The binder covered a face of the copper chaperone CopZ, from Bacteroidota, made of several strands and the loops beside them, with both hydrophobic and charged side chains on display. The binder was a nanobody, numbered here sequentially along its chain. All structures were computed, and every change in binding reflects how a structure prediction model rated that variant's interface, with nothing measured.

Target sequence: MVEVFITDIQNKTQSERILSTIQNENVELKINLDLNETNFSFPCGHTILRVEGDKINSDKILVSVRKQGFKCEILEDKICKPTEKL

Starting nanobody: QVQLQESGGGLVQPGGSLRLSCAASGSVSRYNAMGWYRQVPGKERELVATILGRHLINFADSARGRFTISRGNAKNTVYLQMNNLKPEDTAVYYCWSKDYAYGRPGTWGQGTQVTVSS

Predicted complex (target, then binder):
């Protein structure tokens, strides 16, 4: 089972701390993070949090990330349109 | 492992247009990201644009206003429409795909040359 979240985590130091916290709270889960490579703000610029395991409590993950001061949403078809054509 | 097949590169005059295509083998999940990076010799690959799922786009400022990324109905094909091309757009363009449903690294295409020259 896999759940994918989008976050506004900004740098490697923040990502390492948050990943450690979530991993300690969920020892059974496999957790990976891909940092935002853009200059755009959330959600058009987003860091991806990938969680894999037999059972995933998505609300627990959301609360944990948000408690550390970051935005976090379950991935859905969000529209990210600039004010001009790409 | 997914296979990527790129097409659409070539030689074009400044101000011209090209449309790049990339097809992934098989079906892709709702967590699939596909898109394009480019590389000029002697420099690192740089993001041009990616699309996660159907609508969530990451793009570089250099693509703003000139390039459009889109995804086919089956989601396994991605297109990069490049308009008003400039000499600085000359590069090898690599298709990239990562499916976040799986715990494996992203896959790169072989690259297609885009040359913008008189």
């Amino acid at each position: 089972m896999v759940e994918v979240f989008i976050t506004d985590i900004q740098n490697k130091t923040q990502s390492e701390r948050i990943l450690s916290t979530i991993q300690n709270e969920n020892v059974e889960l496999k957790i990976n993070l891909d940092l935002n490579e853009t200059n755009f703000s959330f959600p058009c610029g987003h860091t991806i949090l990938r969680v894999e395991g037999d059972k995933i409590n998505s609300d627990k993950i959301l609360v944990s990330v948000r408690k550390q001061g970051f935005k976090c949403e379950i991935l859905e078809d969000k529209i990210c349109k600039p004010t001009e054509k790409l | 492992q997914v296979q990527l097949q790129e097409s659409g590169g070539g030689l074009v005059q400044p101000g011209g247009s090209l449309r790049l295509s990339c097809a992934a083998s098989g079906s892709v999940s709702r967590y699939n990201a596909m898109g394009w990076y480019r590389q000029v010799p002697g420099k690192e690959r740089e993001l041009v644009a990616t699309i996660l799922g159907r609508h969530l786009i990451n793009f570089a400022d250099s693509a703003r206003g000139r390039f459009t990324i889109s995804r086919g109905n089956a989601k396994n094909t991605v297109y990069l429409q490049m308009n008003n091309l400039k000499p600085e757009d000359t590069a090898v363009y690599y298709c990239w795909s990562k499916d976040y449903a799986y715990g494996r690294p992203g896959t790169w295409g072989q690259g297609t040359q885009v040359t913008v020259s008189s």

Each step mutated the best design so far, called the baseline, and was compared with it. Mutated residues always belong to the nanobody, and the partners named for them belong to CopZ.

The first step changed Tyr31 to His, Asn58 to Phe and Tyr102 to Val. Tyr31, in CDR1, had rested against Val2, Val4 and Leu75; Asn58, in CDR2, against Thr38 and His46; and Tyr102, in CDR3, had made a backbone hydrogen bond to Arg50. Predicted binding dropped. The model could not place the variant reliably, leaving the cause unresolved among the three mutations.

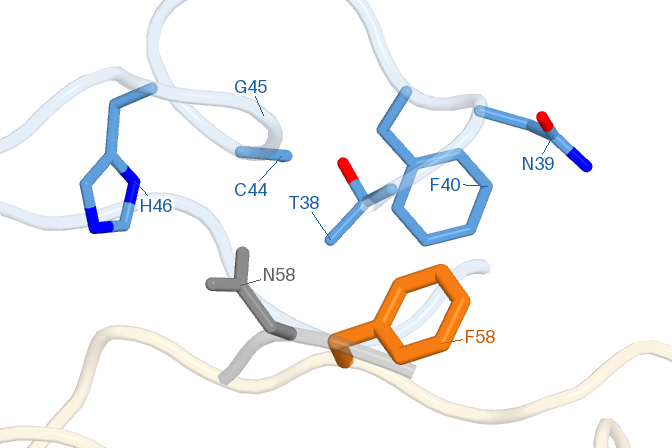
Asn58 to Phe near Thr38, Phe40 and His46, with the old side chain gray, the new one orange and target residues blue. Here and below, any dashes link polar atoms that lie close in one sampled model; the discussion ignores those that don't recur across predictions.

Next came Leu56 to Ile, at a CDR2 residue that lay against Ile6 and His46. This yielded a looser predicted binder, with no dependable pose. Isoleucine is just as hydrophobic but branches closer to the backbone, which may have fitted poorly in this version of the loop.

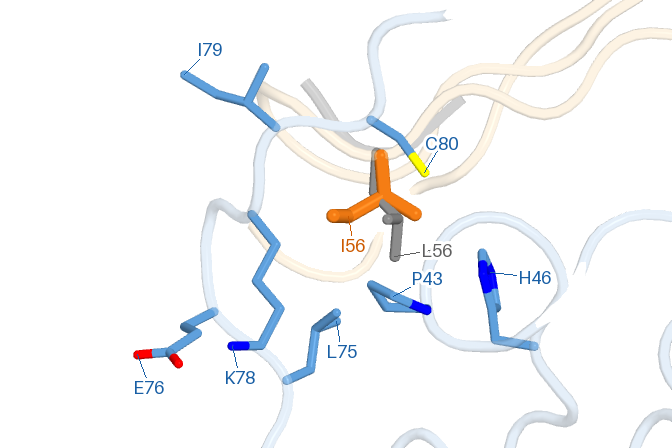
Leu56 to Ile near His46, Leu75 and Ile79.

Leu56 to Glu put a charge at that same contact with Ile6 and His46. It impaired modelled binding, and the docking was uncertain. A carboxylate is costly to shield from water, a plausible penalty beside a hydrophobic partner.

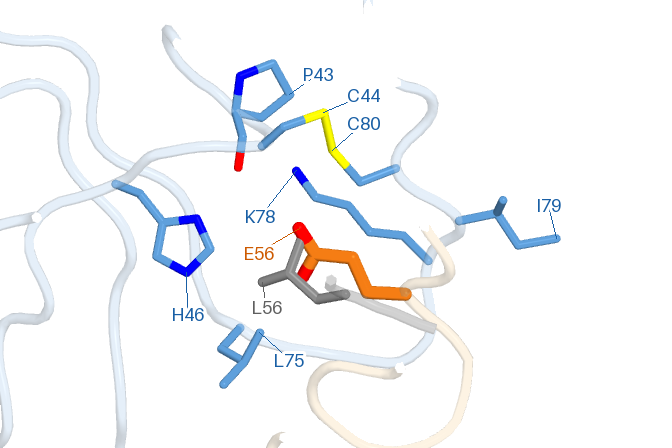
Leu56 to Glu near Pro43, His46 and Leu75.

Leu56 to Ile was then tried with Tyr100 to Phe and Ala101 to Leu. In CDR3, Tyr100 had hydrogen-bonded to Asp34 and leaned on Asp34 and Ile48, while both it and Ala101 bonded to Arg50 through the backbone. Binding fell, according to the model, and no clear arrangement emerged. Phenylalanine lacks the hydroxyl likely to serve Asp34, but Ile56 alone had already been unfavorable.

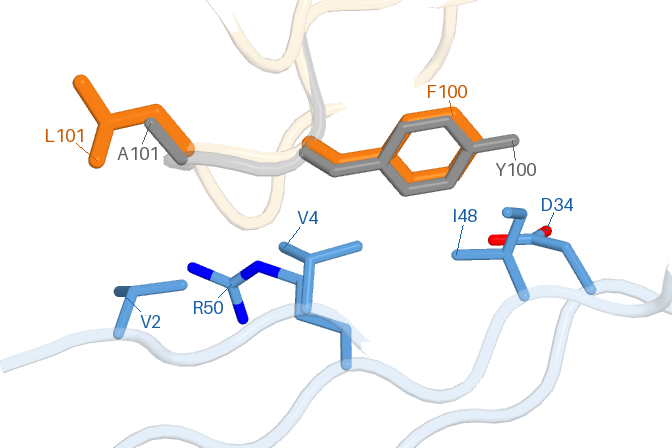
Tyr100 to Phe and Ala101 to Leu near Asp34, Ile48 and Arg50.

Another step combined Leu56 to Ile and Tyr100 to Phe with Tyr102 to His, involving the contacts with Ile6, His46, Asp34, Ile48 and Arg50. The result was a weaker predicted binder whose position was unresolved. It shared two mutations with the preceding variant, so it said little about His102 itself.

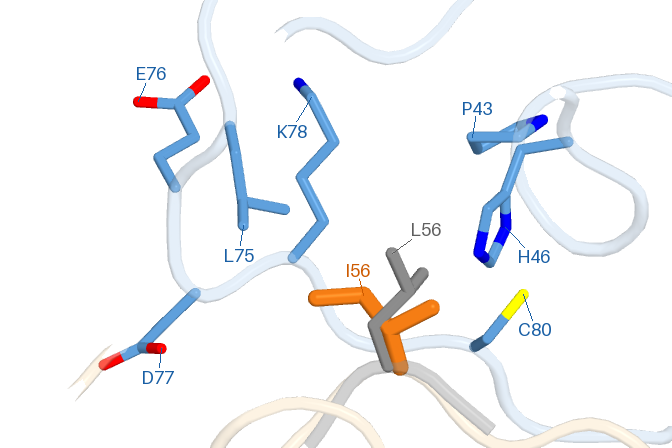
Leu56 to Ile near His46, Leu75 and Lys78.

His55 to Asn altered a CDR2 residue that sat against Ile79. It left predicted binding about where it was, and the baseline stayed. Asn55 only brushed Lys78, Ile79 and Cys80, while the nanobody's Arg54 gained a salt bridge to Asp77, so a small loss and a small gain may have cancelled.

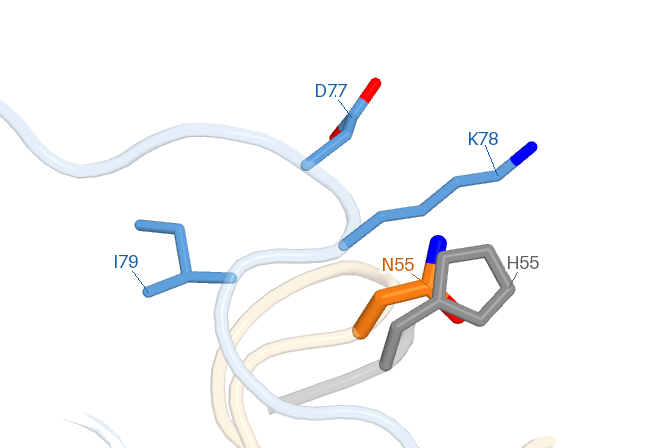
His55 to Asn near Asp77, Lys78 and Ile79.

Tyr31 to Asn, Ile57 to Glu and Tyr100 to Arg were tried together. The tyrosines had covered Val2, Val4, Leu75, Asp34 and Ile48 between them, whereas Ile57 in CDR2 had grazed Cys44 and Cys80. Computed binding declined, without a trustworthy pose. Removing both rings from hydrophobic surface was a possible cause, though the new charges could also have mattered.

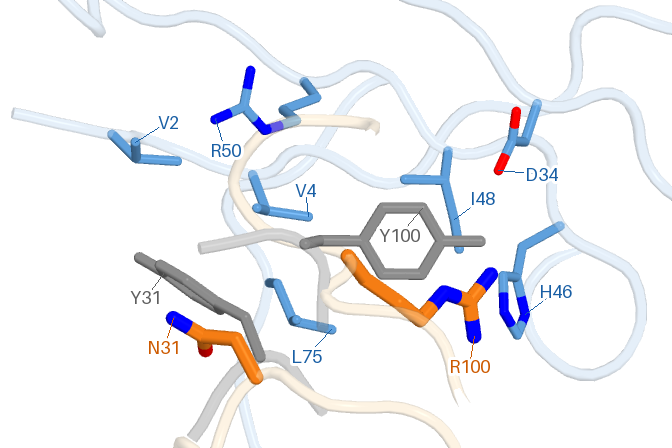
Tyr31 to Asn and Tyr100 to Arg near Val2, Val4, Asp34 and Ile48.

The next step made Ala33 to Lys, Leu52 to Trp and Leu56 to Ile. Ala33, in CDR1, had no consistent partner; Leu52, in CDR2, lay on Ile48 and Leu75; and Leu56 met Ile6 and His46. This yielded a much tighter predicted binder, and all three were carried into a new baseline.

Lys33 reached Ile48, and Trp52 kept the leucine's partners while adding a hydrogen bond to His46. Ile56 made only light contacts, and the nanobody's Asp61 gained a hydrogen bond to Asn39. Tryptophan offers both a broad nonpolar face and an NH donor, which plausibly suited this spot, but the credit could not be divided. A mutation that was unfavorable alone, Ile56, had become part of a favorable set.

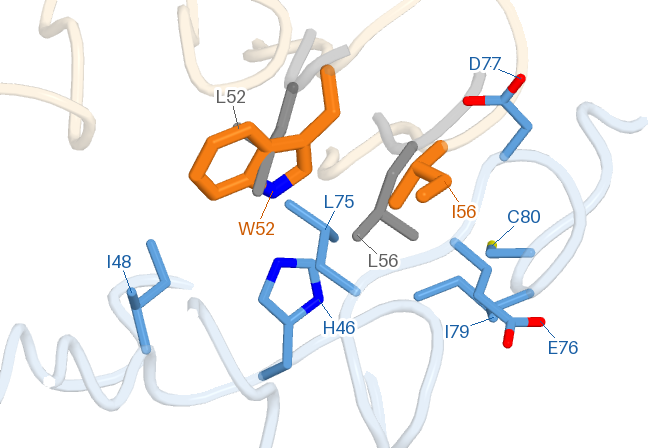
Leu52 to Trp and Leu56 to Ile near His46, Ile48 and Leu75.

Lys33 to Asp, Ile57 to Glu and Gly103 to Leu followed. Lys33 had touched Ile48, Ile57 now rested on Pro82, and Gly103 in CDR3 skimmed Arg50. The set severely impaired predicted binding, and the model found no convincing placement. Acids beside nonpolar partners, or bulk in place of glycine, could each have been responsible.

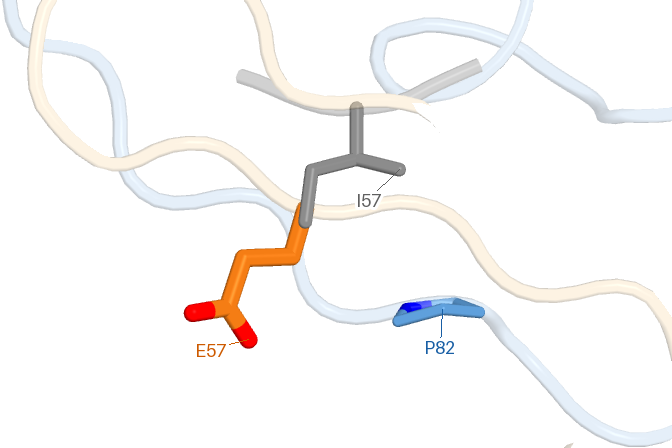
Ile57 to Glu near Pro82.

His55 to Asn was tried again, with Ile57 to Pro and Gly103 to Ser. His55 by then lay against Asp77 and Lys78, Ile57 against Pro82, and Gly103 lightly against Arg50. Predicted binding rose, and this trio entered the baseline. Ser103 hydrogen-bonded to Lys30, Pro57 settled against Cys80, and Asn55 made glancing contacts from Asp77 to Cys80. The new bond and a stiffer CDR2 were both plausible contributors.

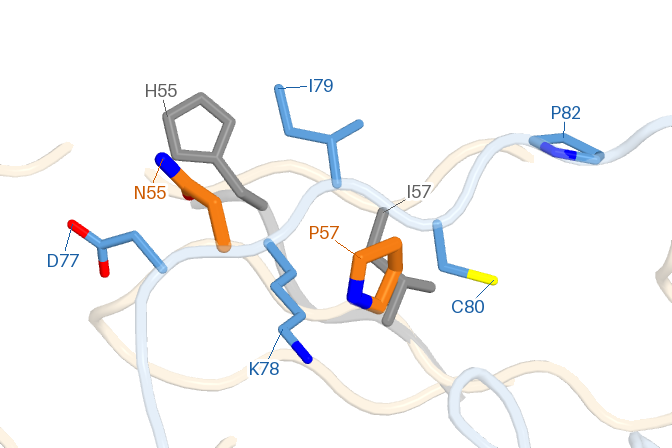
His55 to Asn and Ile57 to Pro near Asp77, Lys78, Cys80 and Pro82.

Tyr31 to Pro replaced a residue that covered Val2, Val4 and Leu75 and now also hydrogen-bonded to Glu3 and the backbone of Val2. It produced a far looser predicted binder that could not be docked with confidence. Proline has neither the ring's reach nor its hydroxyl, and may also have distorted CDR1.

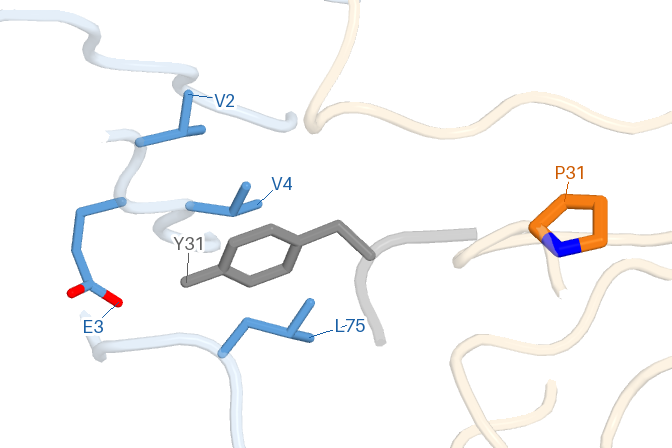
Tyr31 to Pro near Val2, Glu3, Val4 and Leu75.

Asn58 to Asp changed a residue that had been hydrogen-bonding to the backbone of Cys44. It improved modelled binding and was kept in the baseline. Asp58 had no lasting target contact, while the nanobody's Tyr102 recovered its backbone hydrogen bond to Arg50. The local contacts did not explain the gain, which may have come from a shift in how the nanobody sat.

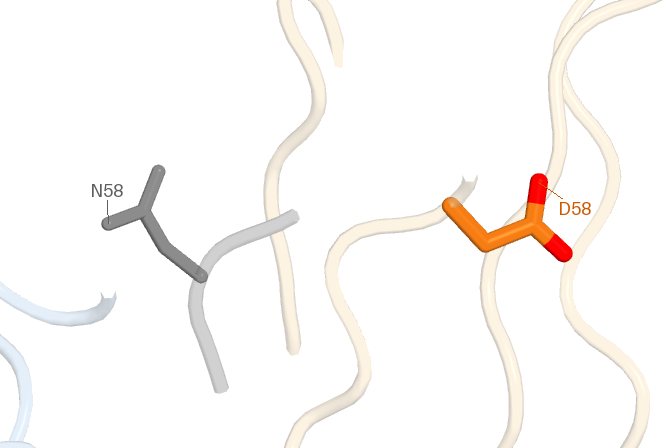
Asn58 to Asp, with no target residue close enough to be drawn.

Tyr31 to Ser, Pro57 to Val and Ala101 to Met were tried next. Tyr31 had engaged Val2, Glu3, Val4 and Leu75, Pro57 now leaned on Lys78, and Ala101 bonded to Arg50 through the backbone. Predicted binding fell steeply, leaving the pose in doubt. Serine is too small to cover the tyrosine's patch, although the other mutations may have shared the blame.

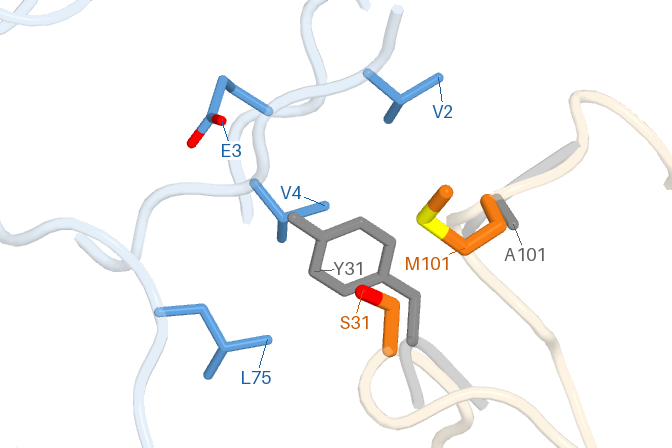
Tyr31 to Ser and Ala101 to Met, shown with Val2, Glu3, Val4 and Leu75.

Trp52 to Lys replaced the ring that bonded to His46 and lay over Ile48 and Leu75. This gave a much weaker predicted binder with no reliable placement. Leucine and tryptophan had both occupied this hydrophobic site, so a flexible, charged side chain probably suited it badly.

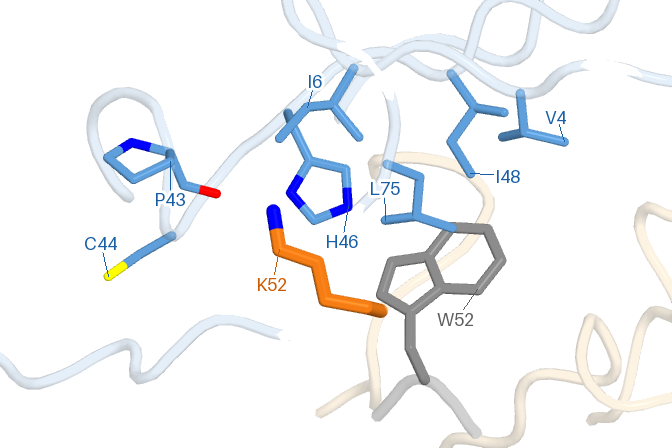
Trp52 to Lys near His46, Ile48 and Leu75.

Asn55 to Gly, Tyr102 to Lys and Ser103 to Thr came together. Asn55 had grazed Asp77, Tyr102 held its backbone bond to Arg50, and Ser103 bonded to Lys30. The set sharply impaired computed binding. Gly55 had no regular partner, Thr103 touched Lys30 without the hydrogen bond, and the nanobody's Tyr100 stopped leaning on Arg50. Lys102 kept the backbone bond but may have been repelled by Arg50 and Lys30. Preserving that bond was evidently not enough.

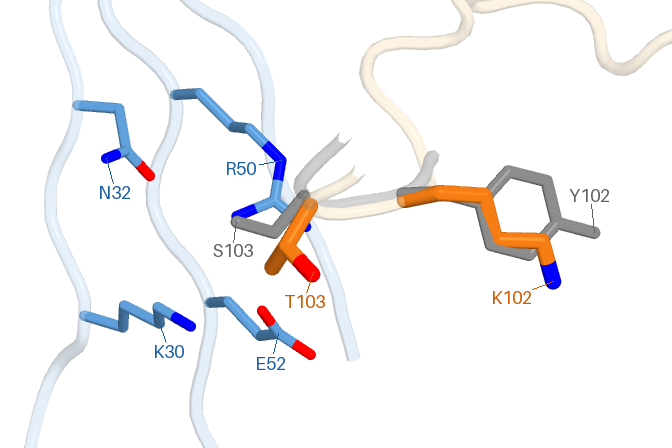
Tyr102 to Lys and Ser103 to Thr near Lys30, Arg50 and Glu52.

Phe59 to Leu was tried with Tyr100 to Ser and Ala101 to Val. Phe59, in CDR2, had only brushed Lys78; Tyr100 engaged Asp34, Ile48 and Arg50; and Ala101 had its backbone bond to Arg50. Binding dropped heavily in the model, which could not settle on a pose. Losing the well-connected Tyr100 was the likeliest cause, though it was not tested alone.

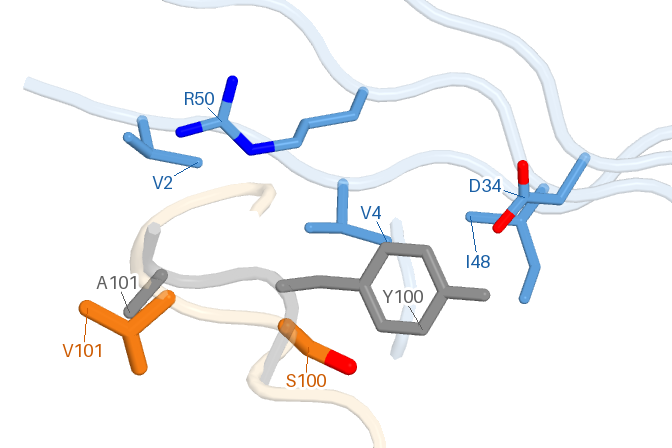
Tyr100 to Ser and Ala101 to Val near Asp34, Ile48 and Arg50.

Pro57 to Ile restored the starting residue where proline had rested on Lys78. It yielded a far looser predicted binder. Ile57 made only faint contact with Cys44, Lys78 and Cys80. This single reversal supported a real role for proline in this baseline, perhaps in holding the shape of CDR2.

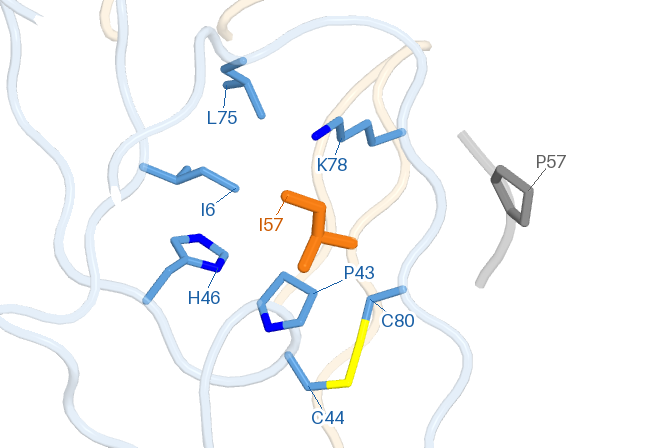
Pro57 to Ile near Cys44, Lys78 and Cys80.

Lys33 to Gln changed a residue that by then just skimmed His46 and Ile48. It greatly impaired predicted binding, and the pose became uncertain. Such light contacts did not account for so large a loss; lysine's charge or its longer nonpolar stem may have mattered.

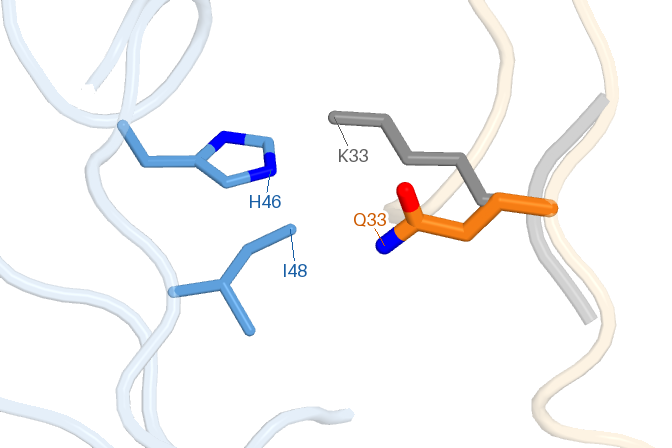
Lys33 to Gln near His46 and Ile48.

The best design overall was the baseline reached with Asn58 to Asp. It carried Lys33, Trp52, Asn55, Ile56, Pro57, Asp58 and Ser103, and was predicted to bind far better than the start, with a confidently modelled interface.

Final nanobody: QVQLQESGGGLVQPGGSLRLSCAASGSVSRYNKMGWYRQVPGKERELVATIWGRNIPDFADSARGRFTISRGNAKNTVYLQMNNLKPEDTAVYYCWSKDYAYSRPGTWGQGTQVTVSS

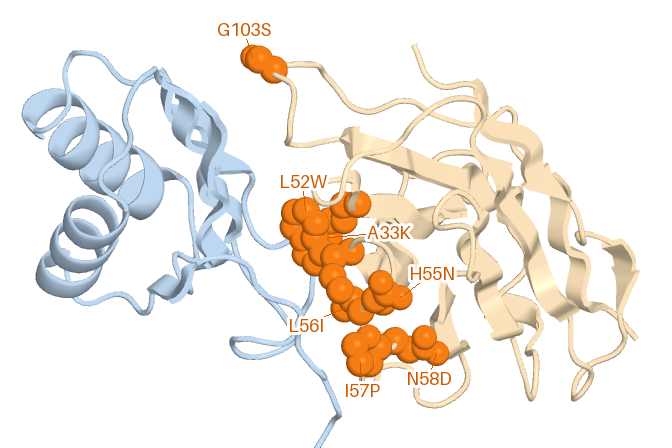
The whole final complex, with CopZ pale blue, the nanobody pale orange and side chains that differ from the start as orange spheres.

The predictions favored large rings with hydrogen-bonding groups over the hydrophobic strand surface of CopZ: Tyr31 across Val2, Val4 and Leu75 with a bond to Glu3, and Trp52 across Ile48 and Leu75 with a bond to His46. They also favored keeping Tyr100 by Asp34 and Ile48, although it was only ever replaced alongside other mutations. Backbone bonds from nanobody residues 100 to 102 held Arg50, and the small hydroxyl side chain of Ser103 reached Lys30. The salt bridge from Lys98 to Asp34, and the framework contacts of Tyr37 and Leu47 around Glu37, were present but never tested.

Away from those main contacts, the model preferred lysine to glutamine at nanobody position 33, proline to isoleucine at 57, and aspartate to asparagine at 58. It disfavored proline at 31 and lysine at 52, and every combination that removed Tyr31 or Tyr100 or put glutamate at 57 fared worse. For this target, the predictions favored keeping the aromatic cover and the CDR3 hydrogen bonds intact, and not assuming that a residue with few contacts was free to change.